Shaping a nanobody to an EthD family reductase

How can a binder cover greasy side chains while accommodating the charges among them? Burying hydrocarbon is generally favorable, but stripping water from an unpaired charge is costly. This site, formed by helices and strands of an EthD family reductase from the Terrabacteria group, mixes both chemistries. All structures and binding effects here are computed predictions, not experimental findings.

Target: MVKIVAFVRKKDDLTQDAFRAYWQDHHANVVAALPGLRKYVQNPALDMGGRREWPYDGVAELWFDDVDAVRVAFDSEEAARVREDEPNFTKAIDWLLATEFPVMG

Starting nanobody: QVQLVESGGGLVQAGDSLRLSCAASGRTSDILEMGWFRQAPGKERERVASIDSIFSRKDYADSVKGRFTISRDNAKRTLYLQMNTLKPEDTAVYYCAALDFDGVEYWGQGTQVTVSS

Predicted structure:
């Protein structure tokens, strides 16, 4: 299992609620179509009422069987649709390709 | 098993624009990230711009932000660097580079860009 961990910052002109709604209601379906995607979790940043500025507005986690599965997924037409949809709600995406080492749980 | 061939270099005047191209061939689906690097005489090679194959995230060196634009045409398997408002400090050999999913780096032979004042 390998995972893409994507750190998302919303477009400046969106509210947090509009960003979350677009991400959950529209972009989720676009990402869910990726070939070989085994699990997909969206982690919106907790709203702290302005008491804490988070460095990101959310984190996406995408699981694949291996690196070859990632290569196939992101060479696909579905991945092109993911990239085309990103500017509709994000201004920046940072990411890493990771493995998991379960410590507890 | 990726081959990279740069083109588009030359001699230009300060303030001019130039577009570099990098044709990629071979197993281009293996590429995780592509970029442009440059090396001036007596200096270390530095990253100019990069674009990844996951989200098409673009990164730029501070010295070129707002002037240079990296882009990729997947249908033509070609990476571009649009260089606007060129300065004498941009004079260097520009290299196309790719990193594959196994961490192997591929480099082109370089193309000379010379900006006269």
């Amino acid at each position: 299992m390998v995972k893409i961990v994507a750190f998302v910052r919303k477009k400046d002109d969106l509210t947090q609620d509009a960003f979350r709604a677009y991400w959950q209601d529209h972009h989720a379906n676009v990402v869910a179509a990726l070939p070989g995607l085994r699990k997909y979790v969206q982690n919106p940043a907790l709203d702290m009422g302005g008491r804490r500025e988070w460095p990101y507005d959310g984190v996406a986690e995408l699981w694949f069987d291996d690196v070859d599965a990632v290569r196939v997924a992101f060479d696909s037409e579905e991945a092109a649709r993911v990239r085309e949809d990103e500017p509709n709600f994000t201004k920046a995406i940072d990411w890493l390709l990771a493995t998991e080492f379960p410590v507890m749980g | 098993q990726v081959q990279l061939v740069e083109s588009g270099g030359g001699l230009v005047q300060a303030g001019d624009s130039l577009r570099l191209s990098c044709a990629a061939s071979g197993r281009t689906s293996d590429i995780l990230e592509m970029g442009w690097f440059r090396q001036a005489p007596g200096k270390e090679r530095e990253r100019v711009a990069s674009i990844d194959s996951i989200f098409s995230r673009k990164d730029y060196a501070d010295s070129v932000k707002g002037r240079f634009t990296i882009s990729r045409d997947n249908a033509k398997r070609t990476l571009y660097l649009q260089m606007n408002t060129l300065k004498p400090e941009d004079t260097a050999v520009y290299y196309c580079a790719a990193l594959d999913f196994d961490g192997v780096e591929y480099w082109g032979q370089g193309t000379q860009v010379t900006v006269s004042s």

Numbering is sequential along each chain. Replacements are always in the nanobody, and the residues they contact are the target's. Each trial is compared with the reference, the best design so far, initially the starting nanobody.

Q: In CDR2, Asp52 hydrogen-bonds to the target's Trp95 and Ser56 rests against Arg83. In CDR3, Phe101 covers Val67, Val70 and Arg71. If Asp52 to Trp, Ser56 to Tyr and Phe101 to Trp were the only differences, would predicted binding remain the same?

A: No, it would fall sharply. No reliable pose emerges. The added bulk may crowd the interface, but no single replacement can be blamed.

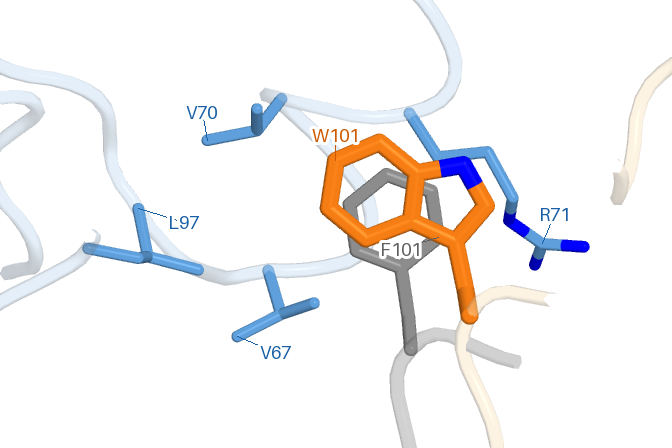
Phe101 to Trp, with the old side chain gray, the new one orange, and target Val67, Val70, Arg71 and Leu97 blue. Dashes in these pictures mark polar contacts in a single prediction; the discussion ignores those that don't recur across predictions.

Q: Is predicted binding enhanced by Phe101 to Glu, at that same contact with Val67, Val70 and Arg71?

A: No, greatly diminished, and the pose is uncertain. The valines probably need a nonpolar cover, which a carboxylate cannot supply even with Arg71 nearby.

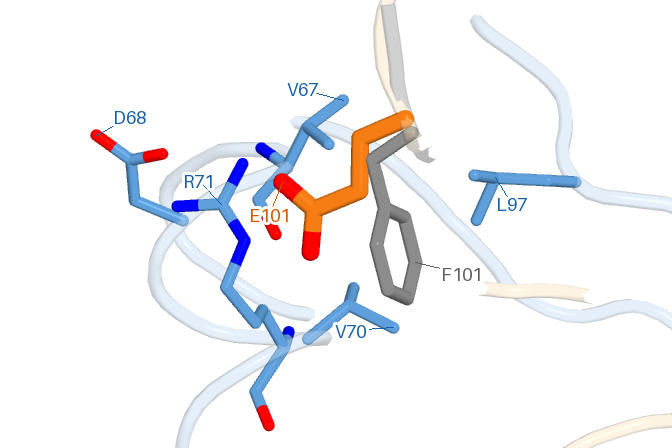
Phe101 to Glu, overlaid on the earlier pose, near target Val67, Asp68, Val70 and Arg71.

Q: Ser29 in CDR1 grazes Arg71 and Asp75, while Phe55 in CDR2 nestles among Ile4, Ala6, Glu86, Ile93 and Trp95. Is Ser29 to Pro with Phe55 to Lys a predicted gain or loss?

A: Seemingly a large loss, with no dependable pose. Charge in that mostly nonpolar pocket is a likely cause, though proline could also distort CDR1.

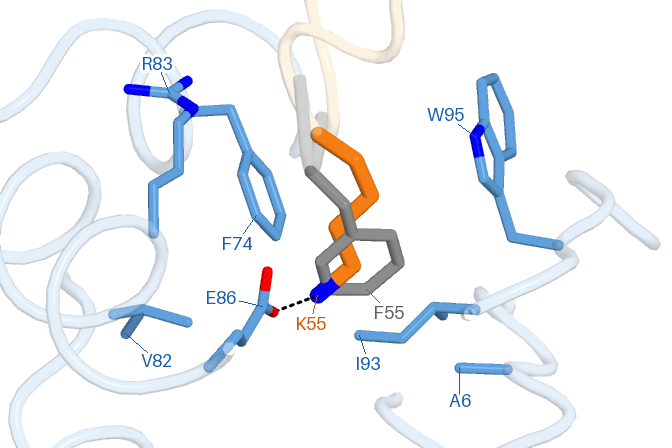
Phe55 to Lys beside target Ala6, Phe74, Glu86, Ile93 and Trp95.

Q: Arg57 in CDR2 forms a salt bridge with Asp94 and hydrogen-bonds to the Ile93 backbone. Can Arg57 to Gln be regarded as beneficial for modelled binding?

A: Yes, and it becomes the reference. Glutamine gives up Asp94 but keeps the backbone bond, lies against Ile93 and hydrogen-bonds to Glu86. A shorter, neutral donor apparently suits this strand better than the ion pair does.

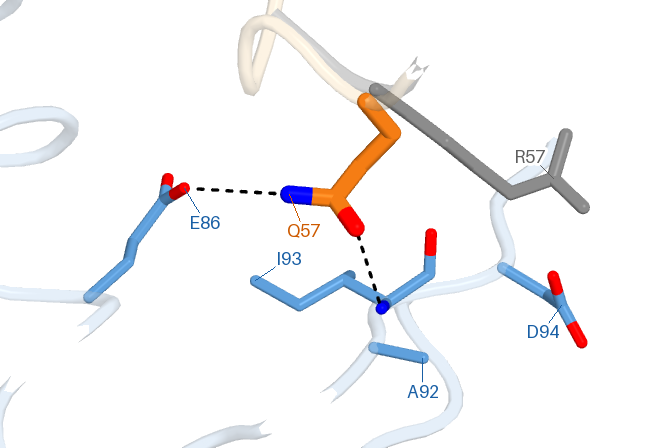
Arg57 to Gln beside target Glu86, Ala92, Ile93 and Asp94.

Q: Asp52 bonds to Trp95, Ser53 makes a backbone hydrogen bond with Arg83, and Ser56 touches Arg83. Up, down or flat: how do Asp52 to Glu, Ser53 to Arg and Ser56 to Arg affect predicted binding?

A: Down. Glu52 keeps the Trp95 bond and Arg53 gains a salt bridge with Asp75, but Arg56 brings positive charge beside the target's Arg83. That repulsion may outweigh the new pairing.

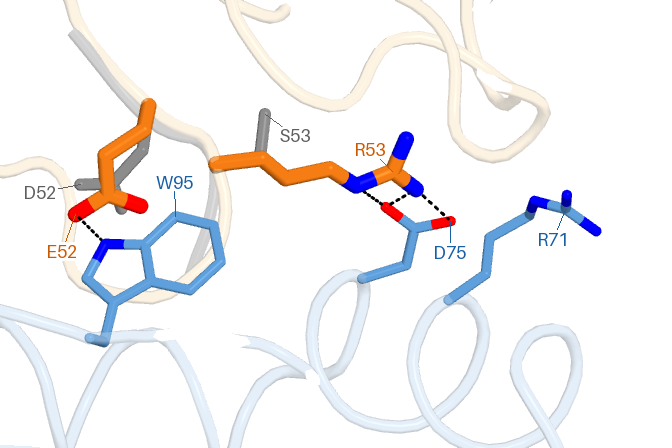
Ser53 to Arg and Asp52 to Glu, with target Arg71, Asp75 and Trp95.

Q: Asp30 in CDR1 pairs with Arg71, and Phe101 covers Val67, Val70 and Arg71. With Asp30 to Phe and Phe101 to Trp, would predicted binding remain the same?

A: No, it would increase, and both enter the reference. Phe30 lies against Arg71, while Trp101 keeps the old contacts and reaches Leu97. Elsewhere, Phe55 gains Phe74 and the binder's Leu32 eases away from Trp95. Broader aromatic coverage plausibly repays the lost salt bridge, though the credit cannot be divided. Tryptophan at 101 is thus unlikely to explain the first trial's loss by itself.

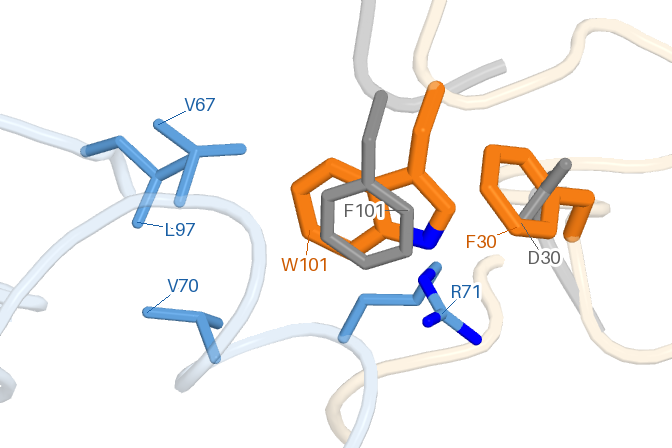
Phe101 to Trp and Asp30 to Phe, with target Val67, Val70, Arg71 and Leu97.

Q: Phe55 now touches Ile4, Ala6, Phe74, Glu86, Ile93 and Trp95. Is predicted binding enhanced by Phe55 to Val?

A: No, greatly diminished. Valine no longer reaches Ile4, Ala6 or Phe74, and hydrogen bonds from the binder's Ile54 to Arg83 and Gln57 to Glu86 disappear. Being nonpolar seems insufficient without the length to fill the pocket.

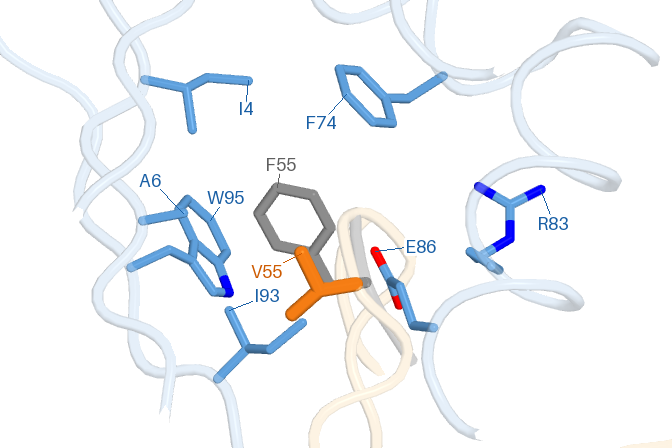
Phe55 to Val among target Ile4, Ala6, Phe74, Ile93 and Trp95.

Q: Ser29 skims Arg71 and Asp75, and Ser56 leans on Arg83. Is Ser29 to Asp with Ser56 to Asp a predicted gain or loss?

A: Seemingly a wash, so the reference stays. Asp29 pairs with Arg71 and Asp56 with Arg83. However, Asp29 also approaches Asp75, and the binder's Arg27 nears Arg71, so attractions and repulsions may cancel.

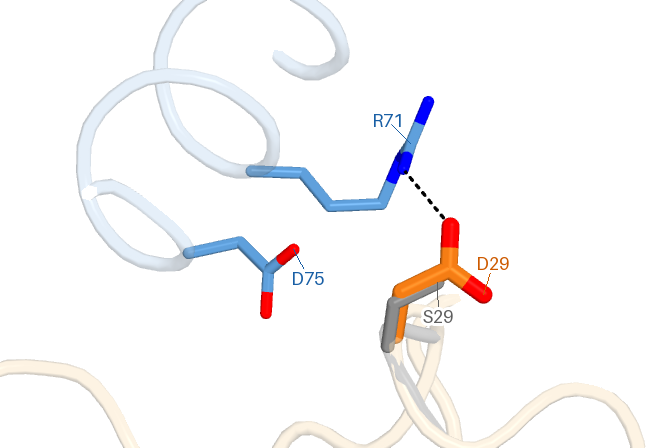
Ser29 to Asp beside target Arg71 and Asp75.

Q: Ser29 is peripheral, Phe30 lies on Arg71, and Ile54 in CDR2 touches Phe74 and Trp95 while its backbone bonds to Arg83. Can Ser29 to Thr, Phe30 to Met and Ile54 to Leu be regarded as beneficial for modelled binding?

A: No, they are detrimental. Thr29 meets Asp75, Met30 still touches Arg71, and Leu54 adds Ile4. These contacts do not explain the decline, though losing the flat ring against Arg71 may matter.

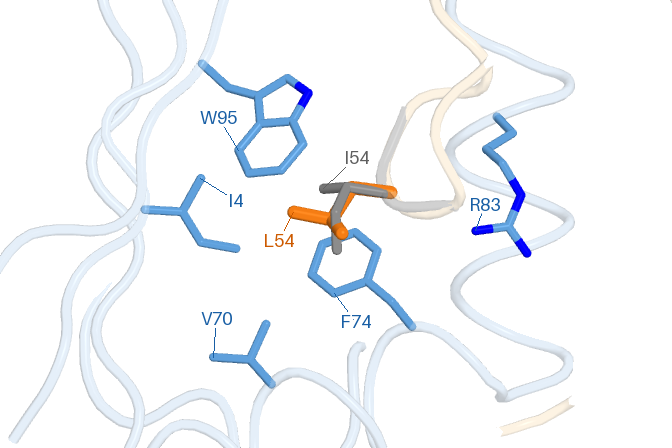
Ile54 to Leu among target Ile4, Phe74, Arg83 and Trp95.

Q: Ser29 and Leu32, both in CDR1, only brush the target, Leu32 at Trp95, while Ile54 sits against Phe74 and Trp95. Up, down or flat: what is predicted for Ser29 to Thr, Leu32 to Asn and Ile54 to Val?

A: Down. Thr29 touches Asp75 and Val54 preserves the isoleucine's contacts, but Asn32 finds no lasting partner. Removing nonpolar cover near Trp95 is one possible cost.

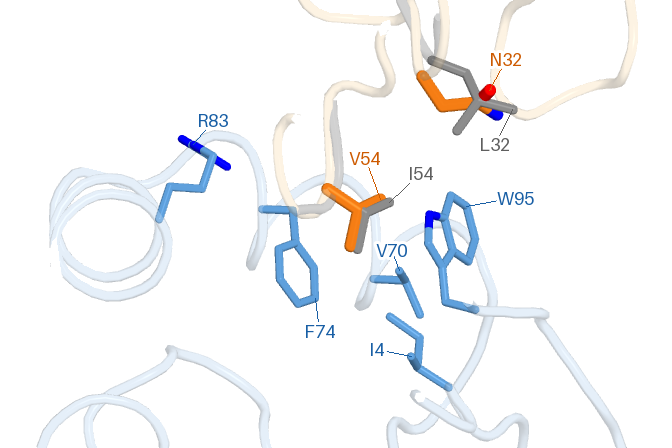
Ile54 to Val and Leu32 to Asn, with target Phe74, Arg83 and Trp95.

Q: Phe55 fills its pocket, Ser56 touches Arg83, and Gln57 bonds to Glu86 and Ile93. With Phe55 to Asn, Ser56 to Thr and Gln57 to Asn, would predicted binding remain the same?

A: No, it would drop steeply, leaving the pose unresolved. A small amide probably fills the pocket poorly, and Asn57 may be too short for glutamine's bonds.

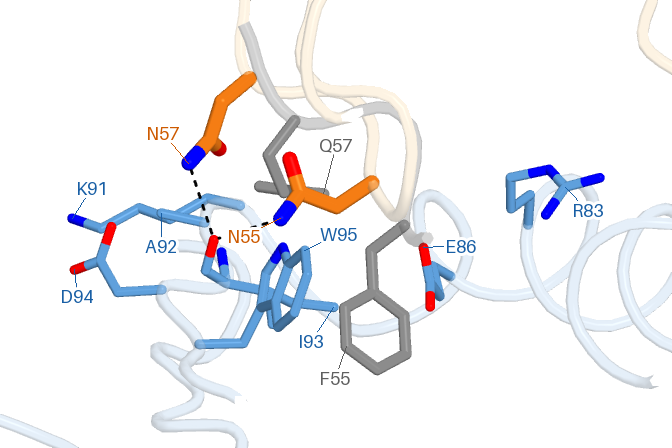
Phe55 to Asn and Gln57 to Asn, with target Glu86, Ile93 and Trp95.

Q: Ser29 lies near Arg71, Leu32 brushes Trp95, and Asp52 hydrogen-bonds to Trp95. Is predicted binding enhanced by Ser29 to Asn, Leu32 to Thr and Asp52 to Arg?

A: No, greatly diminished, with no trustworthy pose. Arginine's side chain cannot accept a hydrogen bond from the indole, a plausible cause, although the other replacements may contribute.

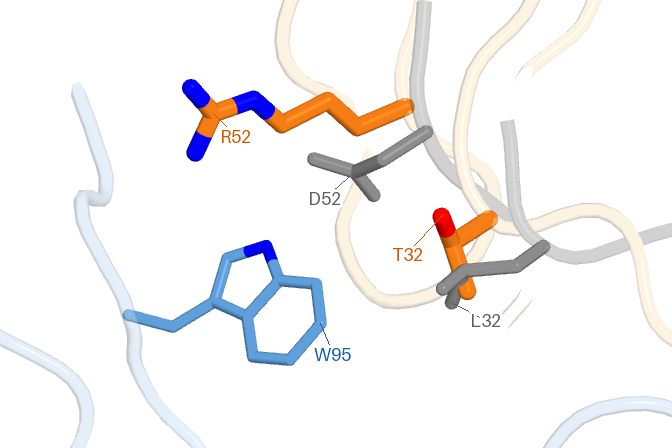
Asp52 to Arg and Leu32 to Thr beside target Trp95.

Q: Ser53 holds Arg83 through a backbone bond, and Phe55 occupies the pocket beside Trp95. Is Ser53 to Ile with Phe55 to Thr a predicted gain or loss?

A: Seemingly a large loss, and the binder cannot be reliably placed. Threonine, shaped like valine, probably underfills the pocket. The share due to Ile53 is unknown.

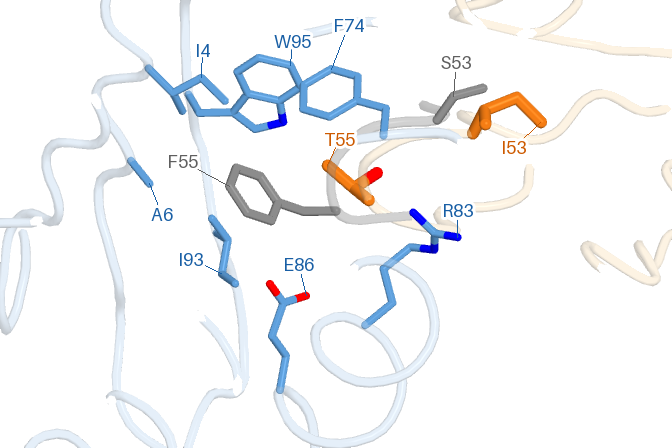
Phe55 to Thr and Ser53 to Ile, with target Ile4, Phe74, Arg83 and Trp95.

Q: Ser53, Ile54 and Ser56 all contact Arg83, and Ile54 also touches Phe74 and Trp95. Can Ser53 to Tyr, Ile54 to Val and Ser56 to Asp be regarded as beneficial for modelled binding?

A: Yes, and all three join the reference. The backbone bonds persist, Val54 keeps its aromatic neighbors, Asp56 rests on Arg83 without a salt bridge, and Leu32 settles back onto Trp95. Such similar contacts leave the gain unexplained. Val54 and Asp56 each appeared earlier in combinations that brought no gain, but that does not isolate Tyr53 as the cause.

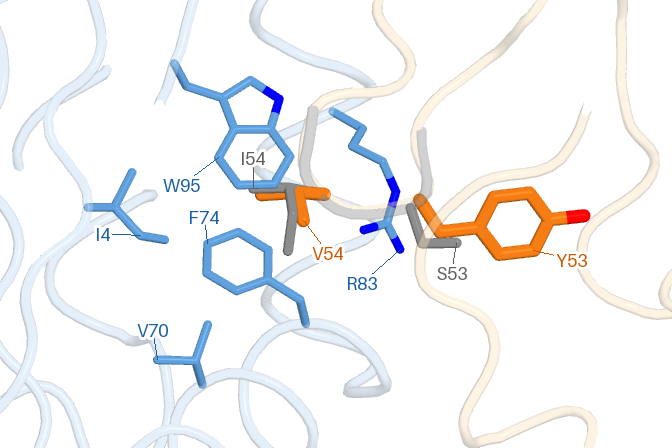
Ile54 to Val and Ser53 to Tyr, with target Phe74, Arg83 and Trp95.

Q: Phe55 still lies among Ile4, Ala6, Phe74, Glu86, Ile93 and Trp95. Up, down or flat: how does Phe55 to Tyr affect predicted binding?

A: Down. Tyrosine touches the same residues, so the likely cost is burying its hydroxyl without a hydrogen-bond partner.

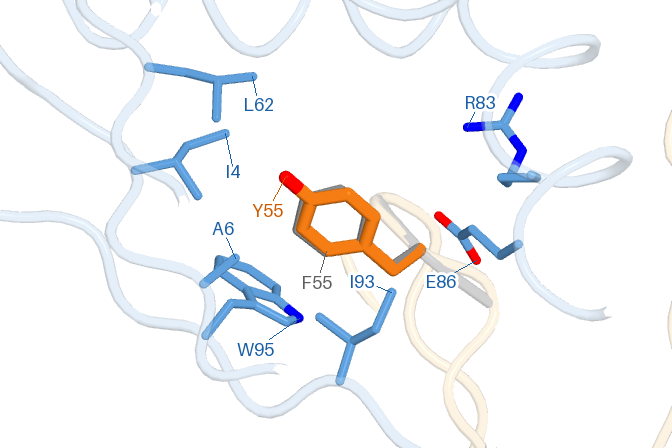
Phe55 to Tyr among target Ile4, Ala6, Leu62, Ile93 and Trp95.

Q: Ser29 remains in faint contact with Arg71 and Asp75. If Ser29 to Phe were the only difference, would predicted binding remain the same?

A: No, it would decrease. The ring only grazes Asp75, so it probably stays exposed with little to gain from its bulk.

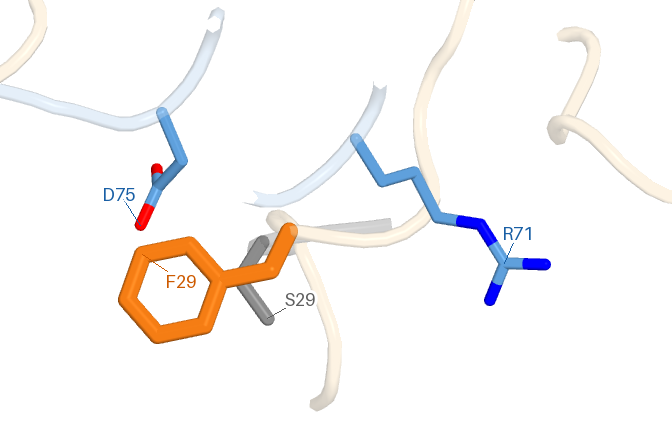
Ser29 to Phe near target Arg71 and Asp75.

The best design carries Asp30 to Phe, Ser53 to Tyr, Ile54 to Val, Ser56 to Asp, Arg57 to Gln and Phe101 to Trp. It is predicted to bind far better than the start, with a confidently modelled interface.

Final nanobody: QVQLVESGGGLVQAGDSLRLSCAASGRTSFILEMGWFRQAPGKERERVASIDYVFDQKDYADSVKGRFTISRDNAKRTLYLQMNTLKPEDTAVYYCAALDWDGVEYWGQGTQVTVSS

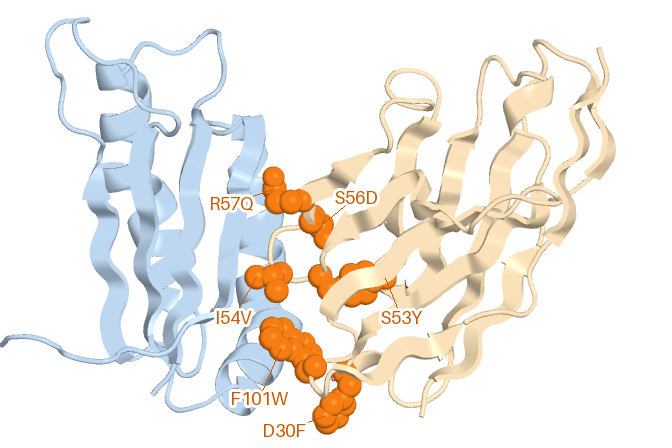
The final complex, with the target pale blue, the nanobody pale orange, and side chains differing from the start as orange spheres.

The predictions favor, above all, phenylalanine at binder position 55, filling the target pocket around Ile4, Ala6, Phe74, Ile93 and Trp95. They also favor aromatic cover for the helix bearing Val67, Val70 and Arg71, supplied by Phe30 and Trp101, and neutral Gln57 bonding to the Ile93 backbone. In the best model, the target's Trp95 meets the binder's acceptor Asp52 and nonpolar Leu32 and Val54, while Arg83 is held by backbone bonds from positions 53 and 54, with Asp56 alongside.

The predictions disfavor smaller or more polar residues at 55, glutamate at 101 and phenylalanine at the peripheral position 29. Less certainly, because they came in combinations, they disfavor bulky residues at 52, polar ones at 32 and positive charge at 56. Across these models, well-fitted nonpolar surfaces appear to count for more than added salt bridges.